Side-chain swaps in a nanobody modelled against a HicB-like antitoxin

The target was a HicB-like antitoxin domain-containing protein, possibly one domain of it, with the sequence: MEYAVQIDREGDAFVVSSRDLPELNSVGYSLDEALTEALDGIETALMIYYMDGKQAIPLPTEAREGEHLINLPAQVAVKIALYNEMIKQKITRAELGRRLHWQQAQVNRLWSLDHSTKLESIEAAFKALDKKIELVVA

The starting design was a nanobody of 118 residues: ELQLVESGGGLVQAGGSLTVSCAASGFPISRYLMHWSRQAPGKERELVATIYRRGSTGYADTVKGRFTISRDNAKNTLYLQMNSLKPEDTAMYYCARIGGLRPPYGYWGQGTQVTVSG

All structures and binding outcomes here were computed, not measured. Numbering runs sequentially along each chain and follows no antibody scheme.

The nanobody's second binding loop, CDR2, faced an acidic helical surface. Its Arg53 and Arg54 formed salt bridges with target Asp40, Glu43 and Asp114, while its Tyr52 and Ser56 hydrogen-bonded to target Glu33 and Glu37, respectively. Binder Leu33, Leu47 and Thr50 lay along the target's strand and loop from Ser26 to Tyr29, and CDR3 reached target Asn25, Val27 and Tyr49.

1. The L33Y+G58I mutant was predicted to associate far less readily than the starting design. In CDR1, Leu33 had rested on target Ser26, while Gly58 in CDR2 had grazed target Tyr29 and Glu33. Both swaps added bulk, so crowding was plausible, but no reliable complex emerged to show it.

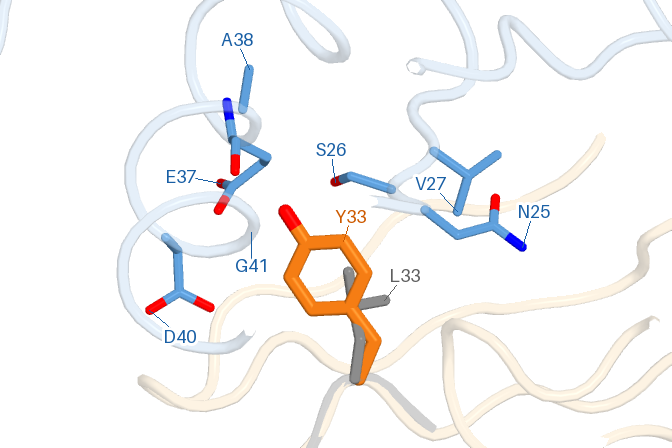
L33Y laid onto the earlier pose, with the old side chain gray, the new one orange, and target residues including Ser26, Val27 and Glu37 blue. Throughout, dashed lines are the polar contacts of just the one model drawn; the text follows the consensus of the predictions, so the two can differ.

2. With G58V, predicted binding suffered. Valine put a branched side chain where glycine had none, beside target Tyr29 and Glu33. The mutant could not be placed with confidence, perhaps because the branch fitted poorly there.

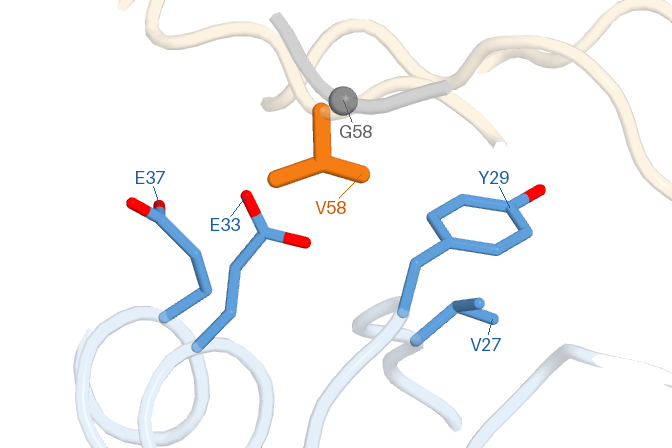
G58V beside target Val27, Tyr29, Glu33 and Glu37.

3. G58I left predicted affinity diminished versus the starting design. Like valine, isoleucine gave no dependable pose, suggesting that a branched hydrocarbon did not suit the space by target Tyr29 and Glu33. The loss was smaller than in the first mutant, implying that L33Y had added a cost there.

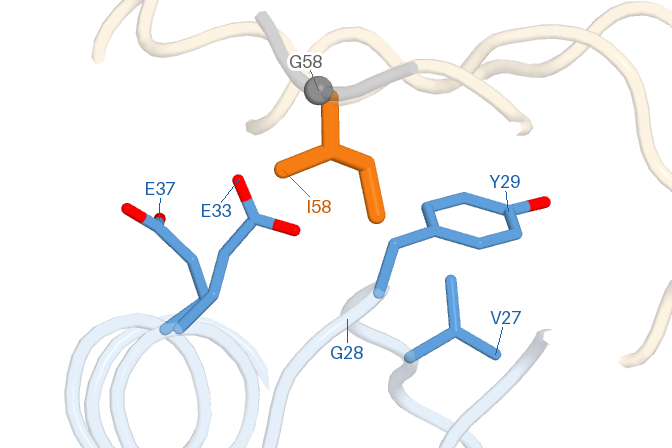
G58I beside target Gly28, Tyr29 and Glu33.

4. Introduced into the starting design, T50I produced a loss in predicted binding. Thr50 in CDR2 had lain against target Val27 and Tyr29 and hydrogen-bonded to the latter. Isoleucine is larger and lacks the hydroxyl, and either difference might have mattered; the mutant's placement was uncertain.

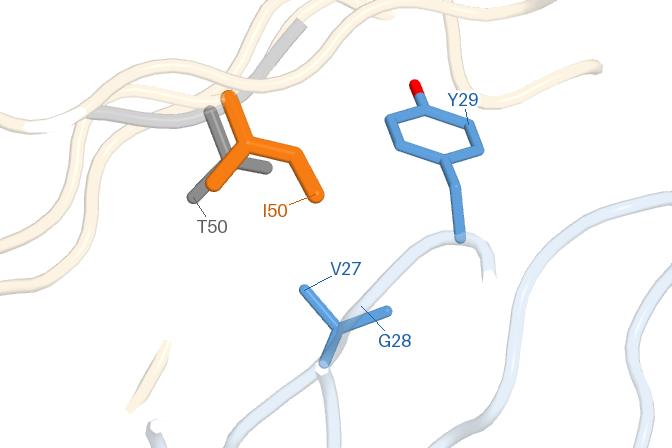
T50I with target Val27, Gly28 and Tyr29.

5. The R54N+R102H mutant was predicted to associate much less readily than the starting design. Binder Arg54 had paired with target Asp40, Glu43 and Asp114, whereas Arg102 in CDR3 had only brushed target Asn25. The model settled on no convincing arrangement, but the lost salt bridges seemed the likelier cause.

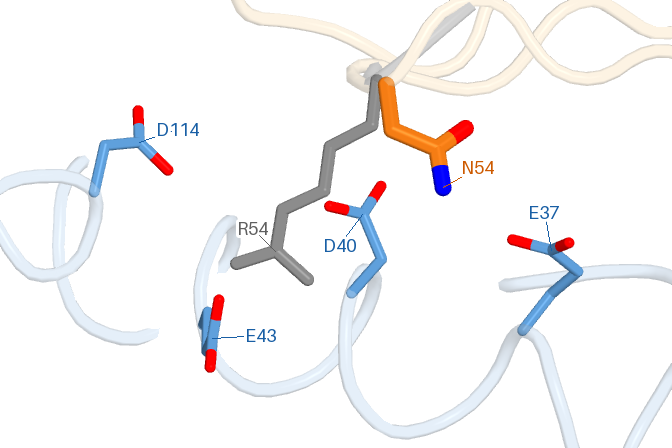
R54N laid onto the earlier pose, near target Glu37, Asp40, Glu43 and Asp114.

6. With R54N alone, predicted binding suffered severely. Again no trustworthy pose emerged, so this swap sufficed without R102H. Asparagine, short and neutral, presumably could not replace arginine's long reach and positive charge among the target's clustered carboxylates.

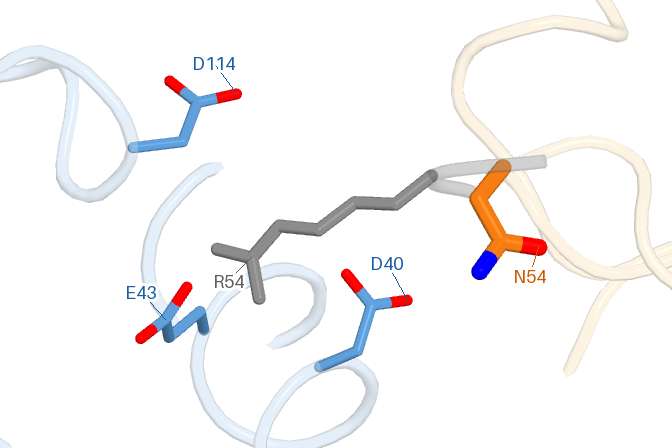
R54N facing target Asp40, Glu43 and Asp114.

7. P103S+G106T improved predicted affinity over the starting design, and this mutant became the best design so far. In CDR3, Ser103 hydrogen-bonded to target Asn25, which proline had merely skimmed; position 106 made no lasting contact before or after. Binder Leu101 gained packing and a backbone hydrogen bond with target Glu10, and binder Tyr105 settled on target Pro22. The loop appeared to have reseated itself, though neither swap could be credited alone.

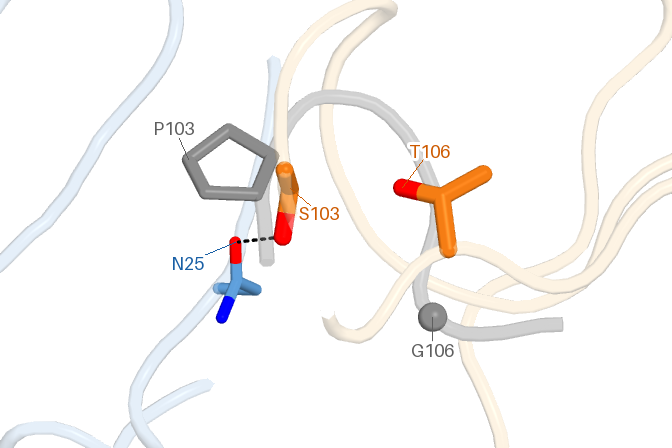
P103S+G106T with target Asn25.

8. Introduced into the best design so far, G100A+L101H produced a loss in computed binding. Binder residue 100 shifted its faint contacts from target Glu10, Val15 and Val27 to Glu23, Asn25 and Tyr49. Binder His101 made a backbone hydrogen bond to target Asn25, giving up leucine's hold on Glu10. Other backbone bonds to Asn25 formed, but binder Tyr105 left target Pro22 and binder Tyr52 lost its bond to target Glu33. CDR3 had apparently slid into a poorer position.

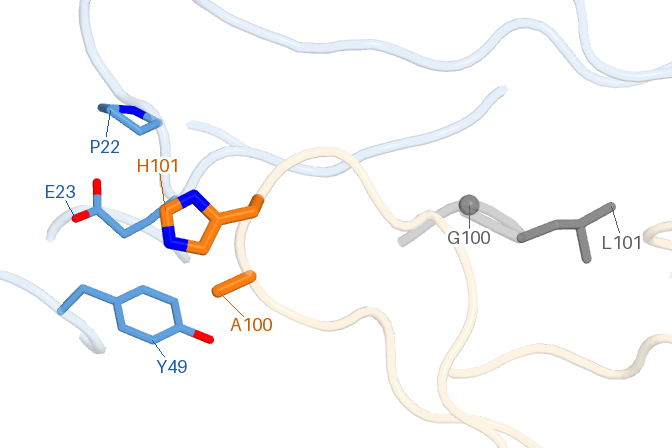
G100A+L101H near target Pro22, Glu23 and Tyr49, with the old binder laid onto the new pose.

9. The Y32R+Y59H mutant was expected to associate less readily than the best design so far. Binder Arg32 leaned on target Ile48 as tyrosine had, and binder residue 59 stayed at the margin of target Tyr29, so the local contacts explained little. Elsewhere, binder Leu33 and Leu47 lost packing on target Val27 and Tyr29, respectively, and binder Tyr52 lost its bond to target Glu33.

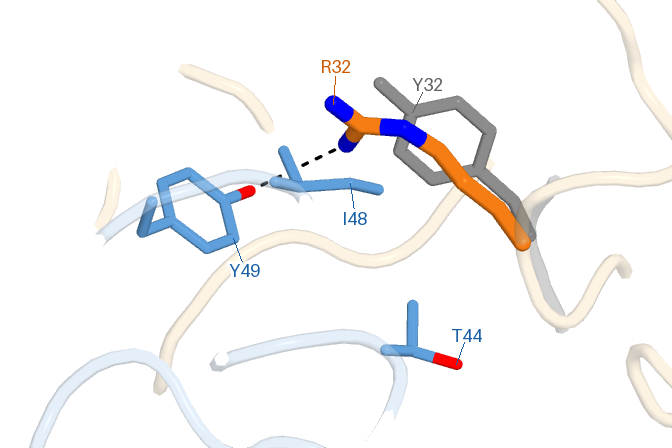
Y32R beside target Thr44, Ile48 and Tyr49.

10. As for L33S+S103G, modelled binding suffered. Binder Leu33 had covered target Ser26 and Val27, and binder Ser103 had bonded to target Asn25; neither smaller replacement kept a stable contact. In CDR2, Arg53 lost its salt bridge to target Glu43, and Ser56 its bond to target Glu37. Either truncation could have loosened the fit.

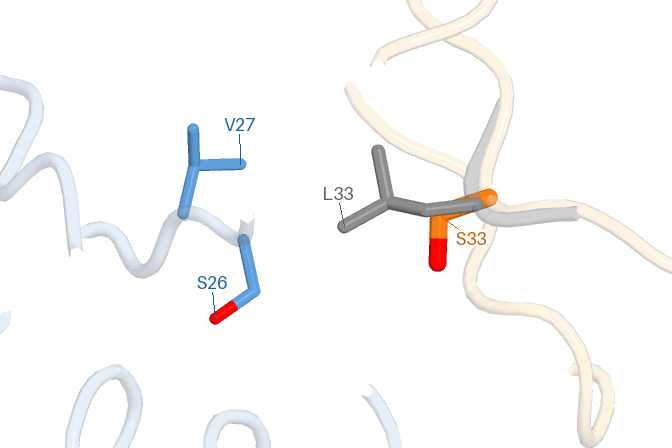
L33S over target Ser26 and Val27.

11. R53T+L101V left predicted affinity greatly diminished versus the best design so far. Binder Arg53 had bridged to target Asp40, Glu43 and Asp114 and hydrogen-bonded to Thr44; threonine managed only a hydrogen bond to Asp40. Binder Val101 let go of target Glu10, and binder Leu33, Tyr52 and Arg54 also shed contacts. Removing a charge from the acidic patch probably hurt, though the swaps were not separated.

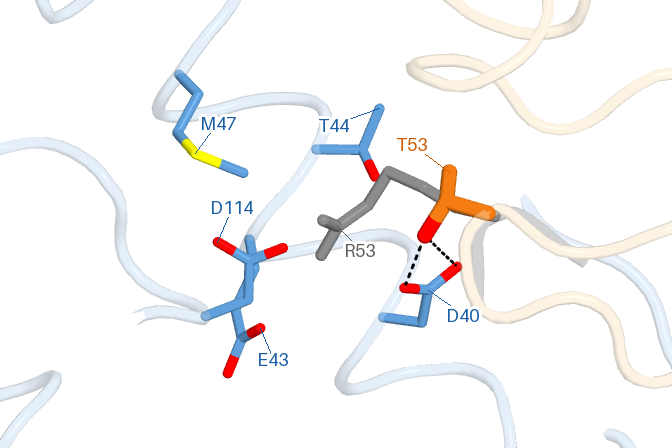
R53T among target Asp40, Glu43, Thr44 and Asp114.

12. Introduced into the best design so far, L33F+Y105R produced a large loss in predicted binding. Binder Phe33 kept target Ser26 but exchanged Val27 for Asp40 and Gly41. Binder Arg105 found no steady partner where tyrosine had lain on target Pro22 and Glu23, and CDR3 also lost bonds to target Glu10 and Asn25. The new packing apparently could not offset that loop's weaker grip.

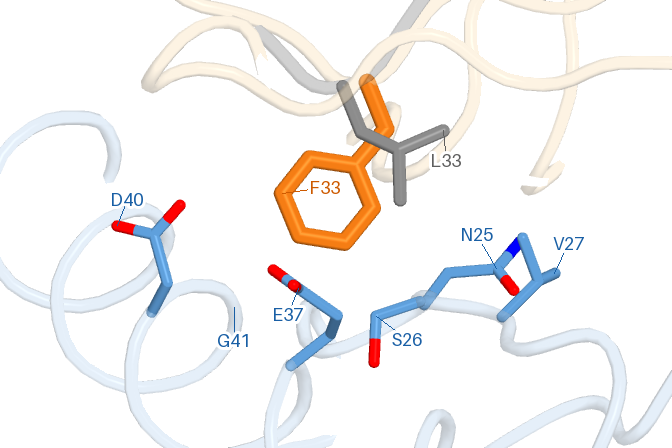
L33F with target Ser26, Val27, Asp40 and Gly41.

13. The I98L+R102Y mutant was predicted to associate more readily than the best design so far, and both swaps were carried forward. Binder Leu98 rested on target Asn25 as isoleucine had, and neighbouring Gly99 gained a backbone hydrogen bond to that residue. Binder Tyr102 lay against target Glu10, where arginine had only grazed Arg9 and Glu10. A flat ring may have suited this mixed-charge surface better, but its contribution was not isolated.

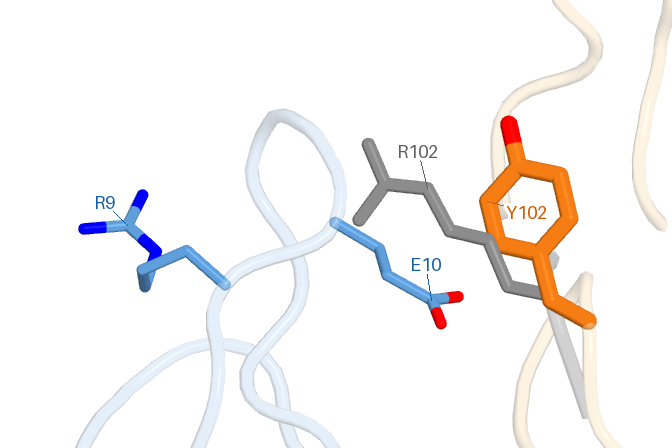
R102Y beside target Arg9 and Glu10.

14. With Y52N, predicted binding suffered heavily. Binder Tyr52 had spanned the target's strand and helix, hydrogen-bonding to the Val27 backbone and to Glu33 while lying against Glu33 and Glu37. Asparagine can form hydrogen bonds but was probably too short to cover that gap, and no reliable pose was found.

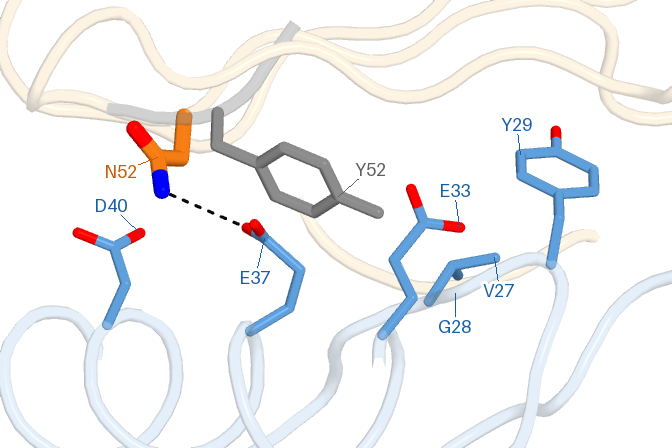
Y52N among target Val27, Tyr29, Glu33 and Glu37.

15. L98G improved predicted affinity over the best design so far and was kept. Binder Gly98 scarcely reached target Asn25, but binder Tyr105 now packed against that residue. Binder Thr50 gained a backbone hydrogen bond to target Tyr29 while losing its packing on Val27. Removing the side chain may have given CDR3 the room or flexibility to close around target Asn25.

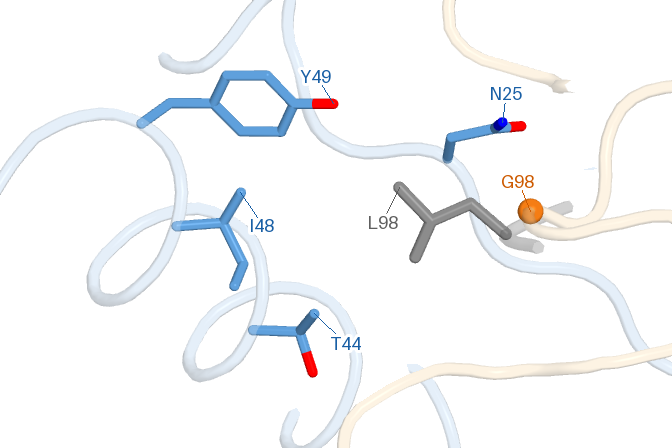
L98G near target Asn25, Thr44, Ile48 and Tyr49.

16. Introduced into the best design so far, R53Y+G99L produced a steep loss in computed binding. Tyrosine could not reproduce binder Arg53's salt bridges, and leucine may have disturbed the backbone hydrogen bonding between binder Gly99 and target Asn25. Without a credible pose, the two effects remained unresolved.

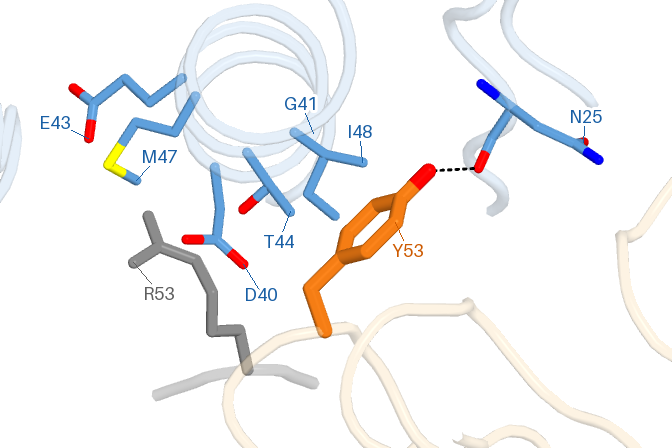
R53Y facing target Asp40, Glu43, Thr44 and Met47.

17. G58T+S103D left predicted affinity sharply diminished versus the best design so far. Both binder positions went from glancing contact to packing, Thr58 on target Tyr29 and Glu33, and Asp103 on target Asn25. However, binder Tyr52 lost its hold on Glu33, and binder Tyr105 came away from Asn25. The newcomers may have displaced better partners, and aspartate also brought negative charge toward an acidic target.

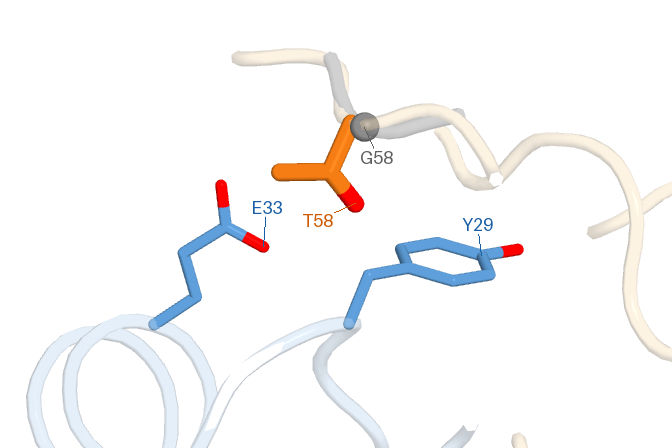
G58T beside target Tyr29 and Glu33.

The best design overall was mutant 15, which differed from the start by I98G+R102Y+P103S+G106T and was predicted to bind far better, with a confidently modelled interface. Its sequence was: ELQLVESGGGLVQAGGSLTVSCAASGFPISRYLMHWSRQAPGKERELVATIYRRGSTGYADTVKGRFTISRDNAKNTLYLQMNSLKPEDTAMYYCARGGGLYSPYTYWGQGTQVTVSG

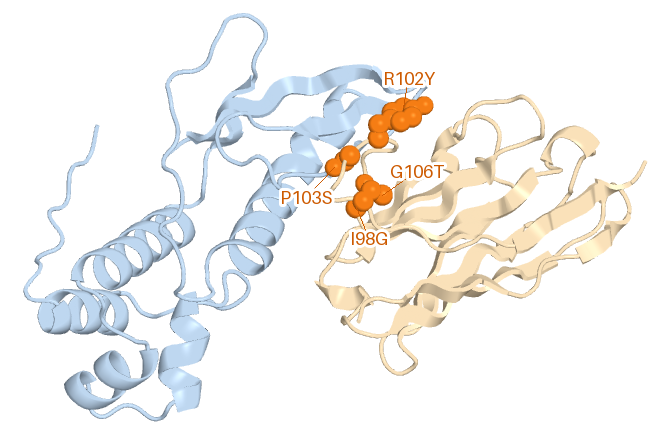
The whole final complex, with the target pale blue, the binder pale orange, and side chains that differ from the start as orange spheres.

The predictions favored a binder with long, positive side chains at positions 53 and 54, facing target Asp40, Glu43 and Asp114. They also favored a tyrosine at 52 spanning strand and helix, a small hydroxyl-bearing threonine at 50 against target Tyr29, and glycine at 58. Single swaps supported the choices at 50, 52, 54 and 58. The case for binder Arg53, and for a medium-sized leucine at 33 over target Ser26 and Val27, rested on contacts and paired swaps.

In CDR3, the predictions favored glycine at 98 and a loop gathered around target Asn25, which in the final model was hydrogen-bonded by binder Thr106 and the backbones of Gly99 and Gly100. Binder Leu101 and Tyr102 supplied packing against target Glu10, and binder Tyr105 covered target Pro22, Glu23, Asn25 and Tyr49. The changes to avoid, by these predictions, were neutralizing the CDR2 arginines, shortening Tyr52, placing branched hydrocarbons at 50 or 58, and adding contacts at the expense of those made by Tyr52 and Tyr105.